# Designing a nanobody against a NifU N-terminal domain protein

A valine that follows directly after a cysteine is the landmark of this site, and all three binding loops of the starting nanobody reach it. It belongs to our target, the NIF system FeS cluster assembly NifU N-terminal domain-containing protein from Pseudomonadota. Every structure and binding verdict here is a computed prediction, with no experiment behind it.

Target sequence: MIDQLYQKAILKHAAAAIGHGAVDPADRHLTVHNPLCGDRITVSLTLEGEKISSFAHKTKACVLCQASASILAESIVNETHESLEIVYQNLKSGLSDKQLTEWPEDKWRALHIFQPVSDHKNRFTCVTLPFEATLKALNGDKS

Starting nanobody: EVQLVESGGGLVQAGGSLRLSCVASGISVEELDVAWYRQPPGNERDWVATIASIGTAYADSVKGRFTVSRDNAKNTLYLQMNSLEPEDTATYYCWDFKHDIWGQGTLVTVSS

Co-folded model of the target and the binder:
């Protein structure tokens, strides 16, 4: 029952595909590829000062990565490089510690749906890839 | 190259059944995570159901009436639609998450 609730939430977020597309023109644009599973994401975003003002992704990936990208896109506007780094580090430690607990900001609480992934270290990158790609793009990395 | 082609749409009376097919080429359906969507006339595209490695899920409006499945021998995904209602009238699409590929769609019309 608990596993089916997480499964349903993951599949619904993946299908919602919030932010799927591209921002044009973009201030940052990057494609990142996970060679182990073939998952691939392209992120594009704009900045107003330090804040992300728009965000899109083209995710060609499993449902875990699709769901993660959708949650990211839903909540990323008005984040900064620094604040997103904190979210990313909390996600990584939560997966490793098997503790995707409540978040200071309610908008990131949806990430708890990945709790079952904590038992599968080889799938962590599926969940983290959208955040990694975005942070690399914010750091100035190029495709 | 991965391609998806939907078929099986048509005219059916309310209460009837229809099975839609989504035929894949260029990849095995065993490797696909696919969602079915529908676009009613004059409306936005709505999610219907997903079949993926982690399981299946259905929109509340179709739960208990629609079933998704795979046929590996025919490299085809199916959407079995039972107890059809006029509000199920739409163009139905399949979408492959991994390749970001949509089929062309197949029209289902449910008459009252």
């Amino acid at each position: 029952m608990i596993d089916q609730l997480y499964q349903k939430a993951i599949l619904k977020h993946a299908a919602a595909a919030i932010g799927h597309g591209a921002v044009d023109p973009a201030d940052r644009h990057l494609t990142v590829h996970n060679p182990l599973c073939g998952d691939r994401i392209t992120v594009s975003l704009t900045l107003e000062g330090e804040k992300i003002s728009s965000f899109a992704h083209k995710t060609k990936a499993c449902v875990l990565c699709q769901a993660s990208a959708s949650i990211l896109a839903e909540s990323i506007v008005n984040e900064t490089h620094e604040s997103l780094e904190i979210v990313y580090q909390n996600l990584k430690s939560g997966l490793s510690d098997k503790q995707l607990t409540e978040w200071p900001e309610d908008k990131w609480r949806a990430l708890h749906i990945f709790q079952p992934v904590s038992d599968h270290k080889n799938r962590f990158t599926c969940v983290t890839l959208p955040f990694e790609a975005t942070l690399k793009a914010l750091n100035g990395d190029k495709s | 190259e991965v391609q998806l082609v939907e078929s099986g749409g048509g005219l059916v009376q309310a209460g009837g059944s229809l099975r839609l097919s989504c035929v894949a080429s260029g990849i095995s359906v065993e490797e696909l995570d696919v969602a079915w969507y529908r676009q009613p006339p004059g409306n936005e595209r709505d999610w219907v159901a997903t079949i993926a490695s982690i399981g299946t899920a259905y929109a509340d409006s179709v739960k208990g009436r629609f079933t998704v499945s795979r046929d590996n021998a025919k490299n085809t995904l199916y959407l079995q639609m039972n107890s059809l209602e006029p509000e199920d009238t739409a163009t139905y699409y399949c979408w492959d998450f991994k390749h970001d590929i949509w089929g062309q769609g197949t029209l289902v019309t449910v008459s009252s």

Numbering runs sequentially along each chain, without an antibody scheme. The valine is target V63, met by binder D33 in CDR1, A52 and I54 in CDR2, and F97 in CDR3. The binder's framework also covers a target helix: Y37 and W47 lie against target A15, and D60 forms a salt bridge with target K8. Each round applies swaps to the working design, the best one so far.

1. Binder I54 touches target Q7, I10, L11 and V63, while binder F97 rests on A14, A15, V63 and Q66. Would I54P/F97Y be an upgrade? No, it is predicted to be a large downgrade, and the variant cannot be placed reliably. Proline constrains the backbone and tyrosine adds a hydroxyl to a mostly nonpolar patch, so either could be responsible.

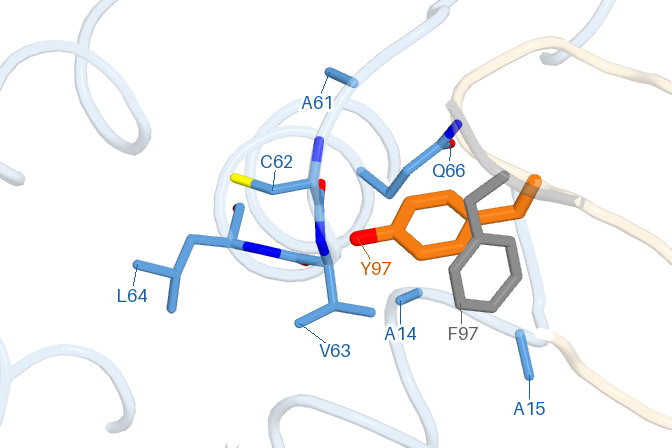
F97Y, overlaid on the earlier pose near target A14, A15, V63 and Q66, with the old side chain gray, the new one orange and target residues blue. Here and below, any dashes link polar atoms that lie close in one sampled model; the text counts only contacts that most of the models share.

2. Binder T56 in CDR2 grazes target Q7 and L11, and binder F97 covers the patch around A14 and V63. Is binding tighter, looser or the same with T56F/F97Q? About the same is predicted, so neither swap is kept. F56 only skims Q7, K8 and L11, Q97 makes light contacts around its patch, and binder A57 gains contact with K8. An aromatic ring at 97 may be dispensable, although the swaps could offset each other.

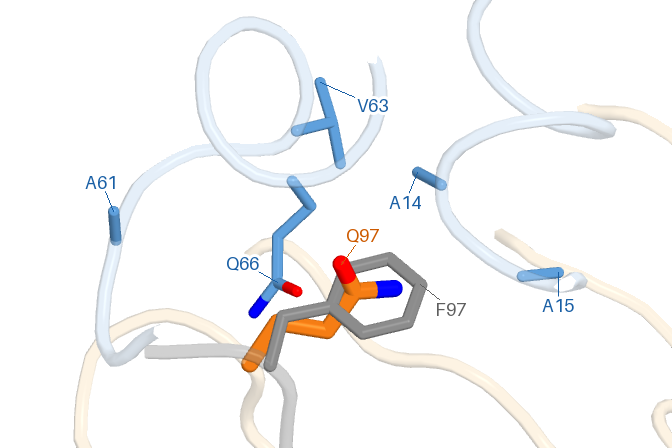
F97Q beside target A14, A15, A61, V63 and Q66.

3. Binder A57 in CDR2 leans on target L11, and binder D100 in CDR3 hydrogen-bonds to H20 and touches K60. What happens with A57I/D100Y? Predicted binding weakens, and the start remains the working design. No dependable arrangement emerges to explain why. Both swaps add bulk, so crowding is one possibility.

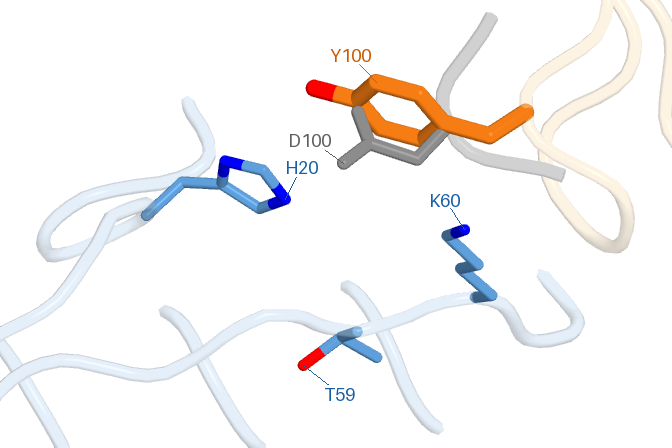
D100Y with target H20, T59 and K60.

4. Binder I54 nestles among target I10, L11 and V63, while binder K98 in CDR3 touches A61 and hydrogen-bonds to the C37 backbone. Would skipping I54V/K98R mean missing a better binder? No, predicted binding declines sharply, and the variant's position is uncertain. Valine may be too short to fill the hydrophobic patch, but this pair cannot separate that from an effect of arginine.

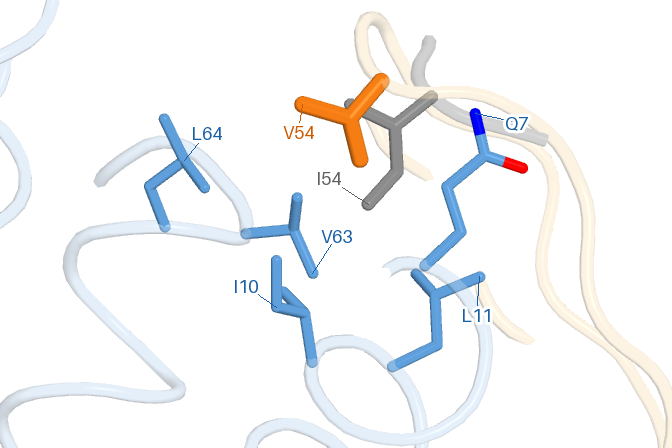
I54V among target Q7, I10, L11, V63 and L64.

5. Binder F97 lies against target A14, A15, V63 and Q66, and its backbone hydrogen-bonds to Q66. Would F97M disrupt binding? No, it enhances predicted binding and enters the working design. M97 gives up A15, keeps the rest and adds a backbone-to-backbone hydrogen bond with A61. Binder K98 also gains a salt bridge to target D39. A flexible, unbranched side chain probably lets CDR3 settle better while still covering the nonpolar surface.

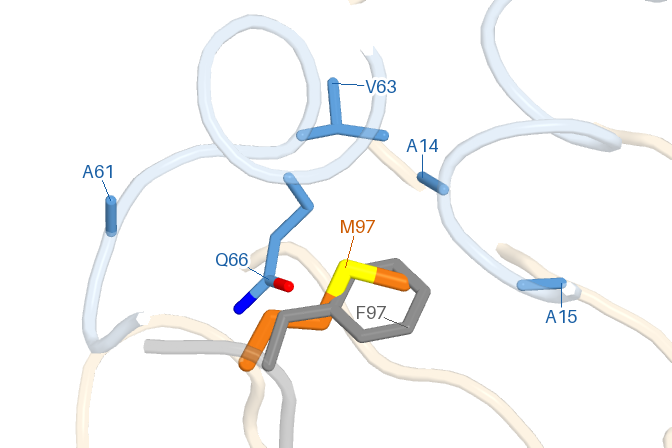
F97M against target A14, A15, A61, V63 and Q66.

6. Binder G55 and T56 in CDR2 only brush target Q7 and L11. Suppose we swap in G55F/T56A: is that an upgrade? No, the prediction is a steep downgrade, with no trustworthy placement. Glycine allows tight turns and takes little room, so the loop may depend on it despite its faint contacts, though T56A could contribute too.

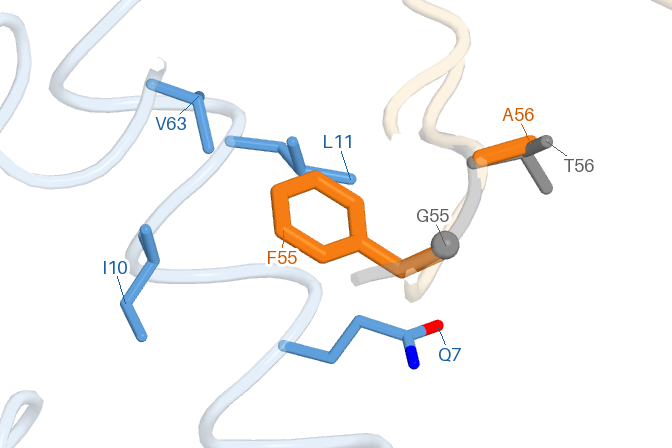
G55F/T56A, overlaid on the earlier pose near target Q7, I10, L11 and V63.

7. Binder A52 touches target V63, and binder K98 engages the C37 backbone, D39 and A61. What is your verdict on A52S/K98R: tighter, looser or the same? Much the same, by prediction, so the working design stands. S52 still meets V63, and R98 repeats the lysine's interactions while also reaching C62. Both swaps seem conservative enough to do the old jobs.

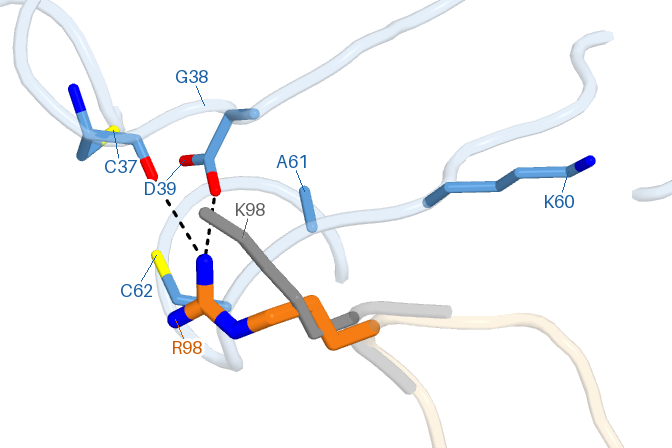
K98R with target C37, D39, A61 and C62.

8. Binder D33 sits against target V63 and hydrogen-bonds to its backbone. What happens to binding with D33S? It gets weaker in the prediction, and D33 stays. S33 loses the hydrogen bond and hardly reaches V63. Serine is polar too, but is probably too short to stand in for the carboxylate.

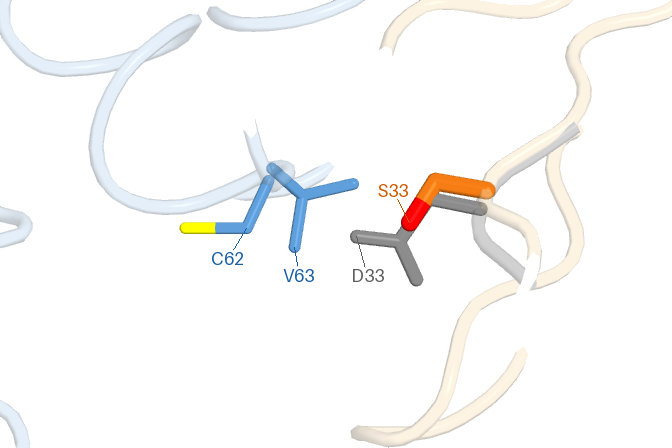
D33S next to target C62 and V63.

9. Binder D33 holds the backbone of target V63, while binder M97 covers A14, V63 and Q66. Would leaving out D33W/M97L cost us a better binder? No, it can go, since predicted binding falls heavily and no clear docking emerges. Tryptophan is a bulky substitute for a small hydrogen-bond acceptor, and branched leucine may fit less well than methionine. Their separate effects are unknown.

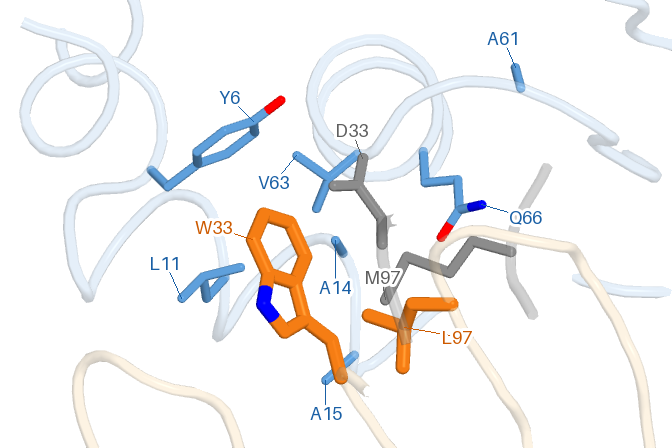
D33W/M97L near target L11, A14, A61, V63 and Q66.

10. Binder D33 and I54 both meet target V63, and I54 also contacts I10 and L11. Would D33V/I54S disrupt binding? Yes, severe disruption is predicted, leaving no reliable complex to inspect. Valine's side chain cannot accept a hydrogen bond and serine offers little nonpolar surface, so each swap plausibly removes the chemistry its spot needs.

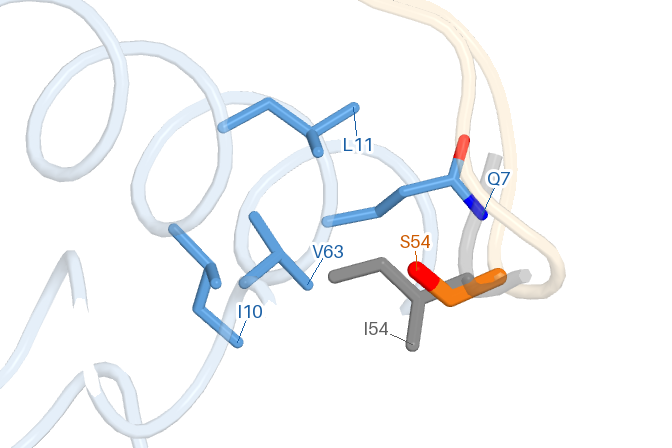
I54S, overlaid on the earlier pose among target Q7, I10, L11 and V63.

11. Binder A52 rests on target V63, beside the hydrophobic patch occupied by binder I54. Would A52L/I54M be a step up? No, it is a long step down in predicted binding, and the placement is unresolved. Both new residues are hydrophobic, which suggests that size or shape also matters in at least one of these positions.

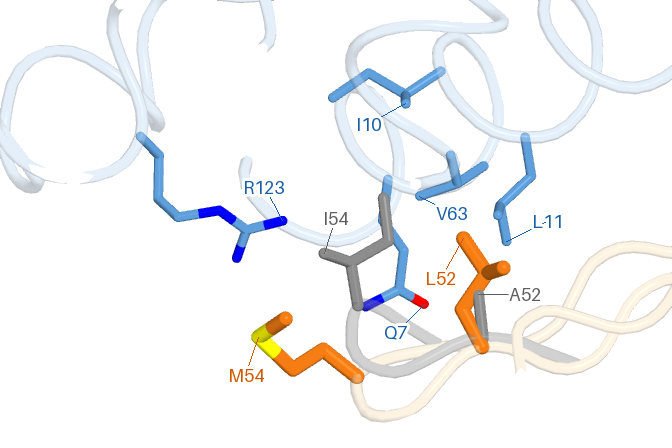
A52L/I54M, overlaid on the earlier pose near target I10, L11, V63 and R123.

12. Binder S53 in CDR2 has no lasting target contact, while binder K98 meets target C37, D39 and A61. Does S53D/K98R make binding tighter, looser or the same? Tighter, the prediction says, and both swaps join the working design. D53 forms a salt bridge with target R123. R98 keeps the C37 hydrogen bond but loses D39 and A61, and binder I54 loses its packing against Q7. The new charge pair is a plausible explanation, given the neutral result with K98R in round 7, but S53D is not tested alone.

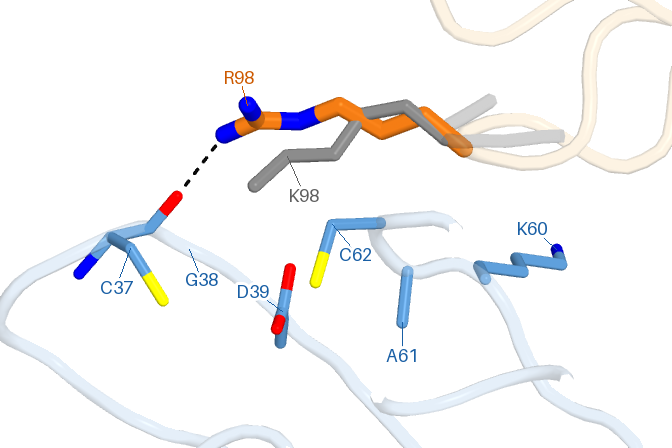
K98R alongside target C37, G38, D39, K60, A61 and C62.

13. Binder I54 now contacts target I2, I10, L11, V63 and L64, with a backbone hydrogen bond to Q7. What happens if we go with I54P by itself? Predicted binding becomes far weaker, with no credible placement, so I54 stays. Proline probably fills the patch poorly and may distort the loop. This swap could also account for round 1, which leaves F97Y's own effect open.

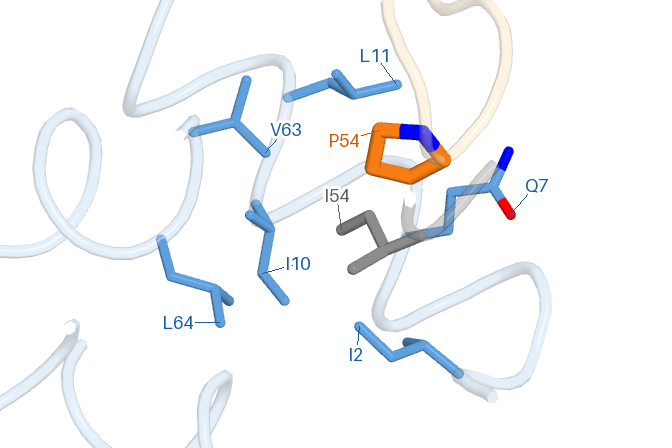
I54P among target I2, Q7, I10, L11, V63 and L64.

14. Binder D33 and R98 hydrogen-bond to the backbones of target V63 and C37, respectively. Would passing over D33M/R98Q mean missing a better binder? No, expected binding drops a long way, and the variant finds no convincing position. Losing the aspartate's bond would fit round 8, though removing the charge at 98 may matter as well.

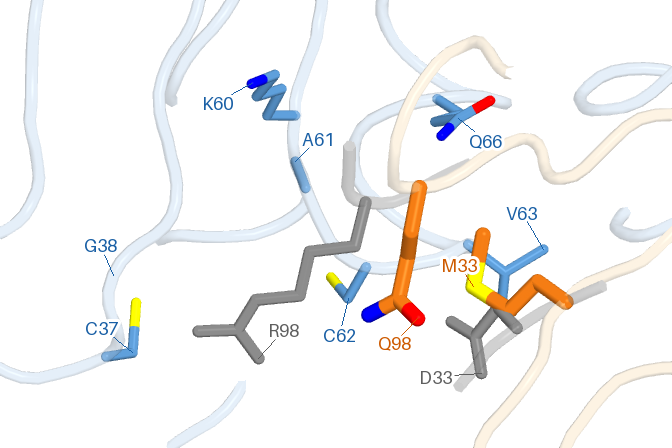
D33M/R98Q near target C37, A61, C62 and V63.

15. Binder L32 in CDR1 makes no consistent target contact, and binder A52 touches target V63. Would L32M/A52S disrupt binding? No, predicted binding improves, and both swaps are kept. M32 still has no regular partner on the target, and S52 stays against V63. Elsewhere, binder W95 gains contact with target A17, and binder K63 is no longer close to the like charge of target K8, although binder R98 now nears target R123. A subtle repositioning may be at work, since contacts at the swapped positions do not explain the gain.

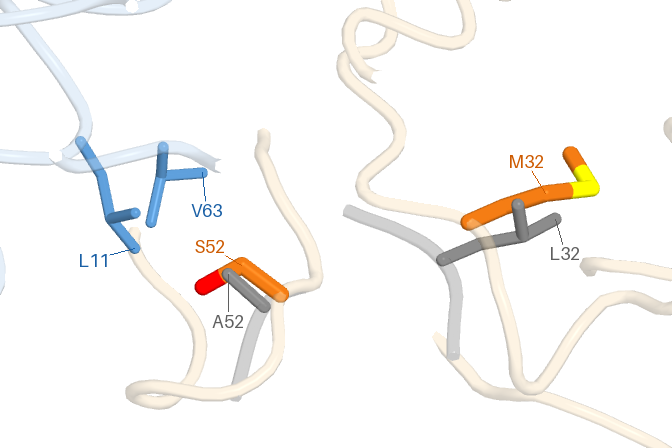
L32M/A52S with target L11 and V63.

The best design overall carries L32M/A52S/S53D/F97M/K98R. It is predicted to bind far better than the start, and its interface is modelled with confidence.

Final nanobody: EVQLVESGGGLVQAGGSLRLSCVASGISVEEMDVAWYRQPPGNERDWVATISDIGTAYADSVKGRFTVSRDNAKNTLYLQMNSLEPEDTATYYCWDMRHDIWGQGTLVTVSS

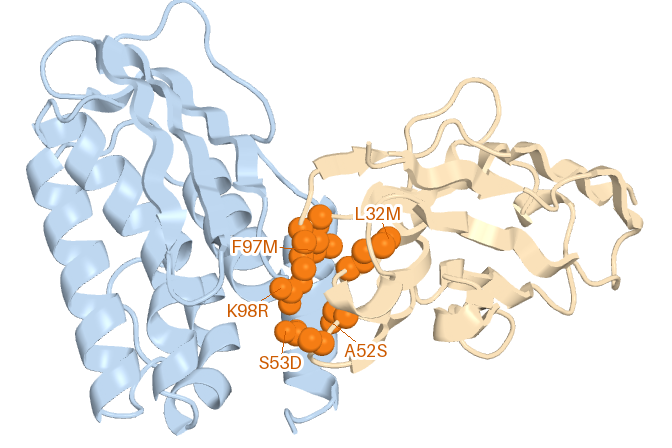
The whole final complex, with the target pale blue, the binder pale orange and side chains that differ from the start as orange spheres.

What does this target want from a binder? The predictions favor surrounding target V63 while covering the helix that carries L11 and A15. Single swaps give the clearest evidence. At binder position 33, aspartate reaches the V63 backbone better than serine. At 54, isoleucine fills a hydrophobic patch far better than proline. At 97, flexible methionine is preferred to phenylalanine.

Paired swaps more tentatively favor a binder with a small residue at 52, an acid at 53 facing target R123, lysine or arginine at 98, and methionine at 32 together with serine at 52. The framework contacts of binder Y37, W47 and D60 persist but go untested. The predictions argue against replacing binder D33 or I54, since every variant that does so fares worse, and they suggest caution about adding bulk at 52, 55, 57 or 100.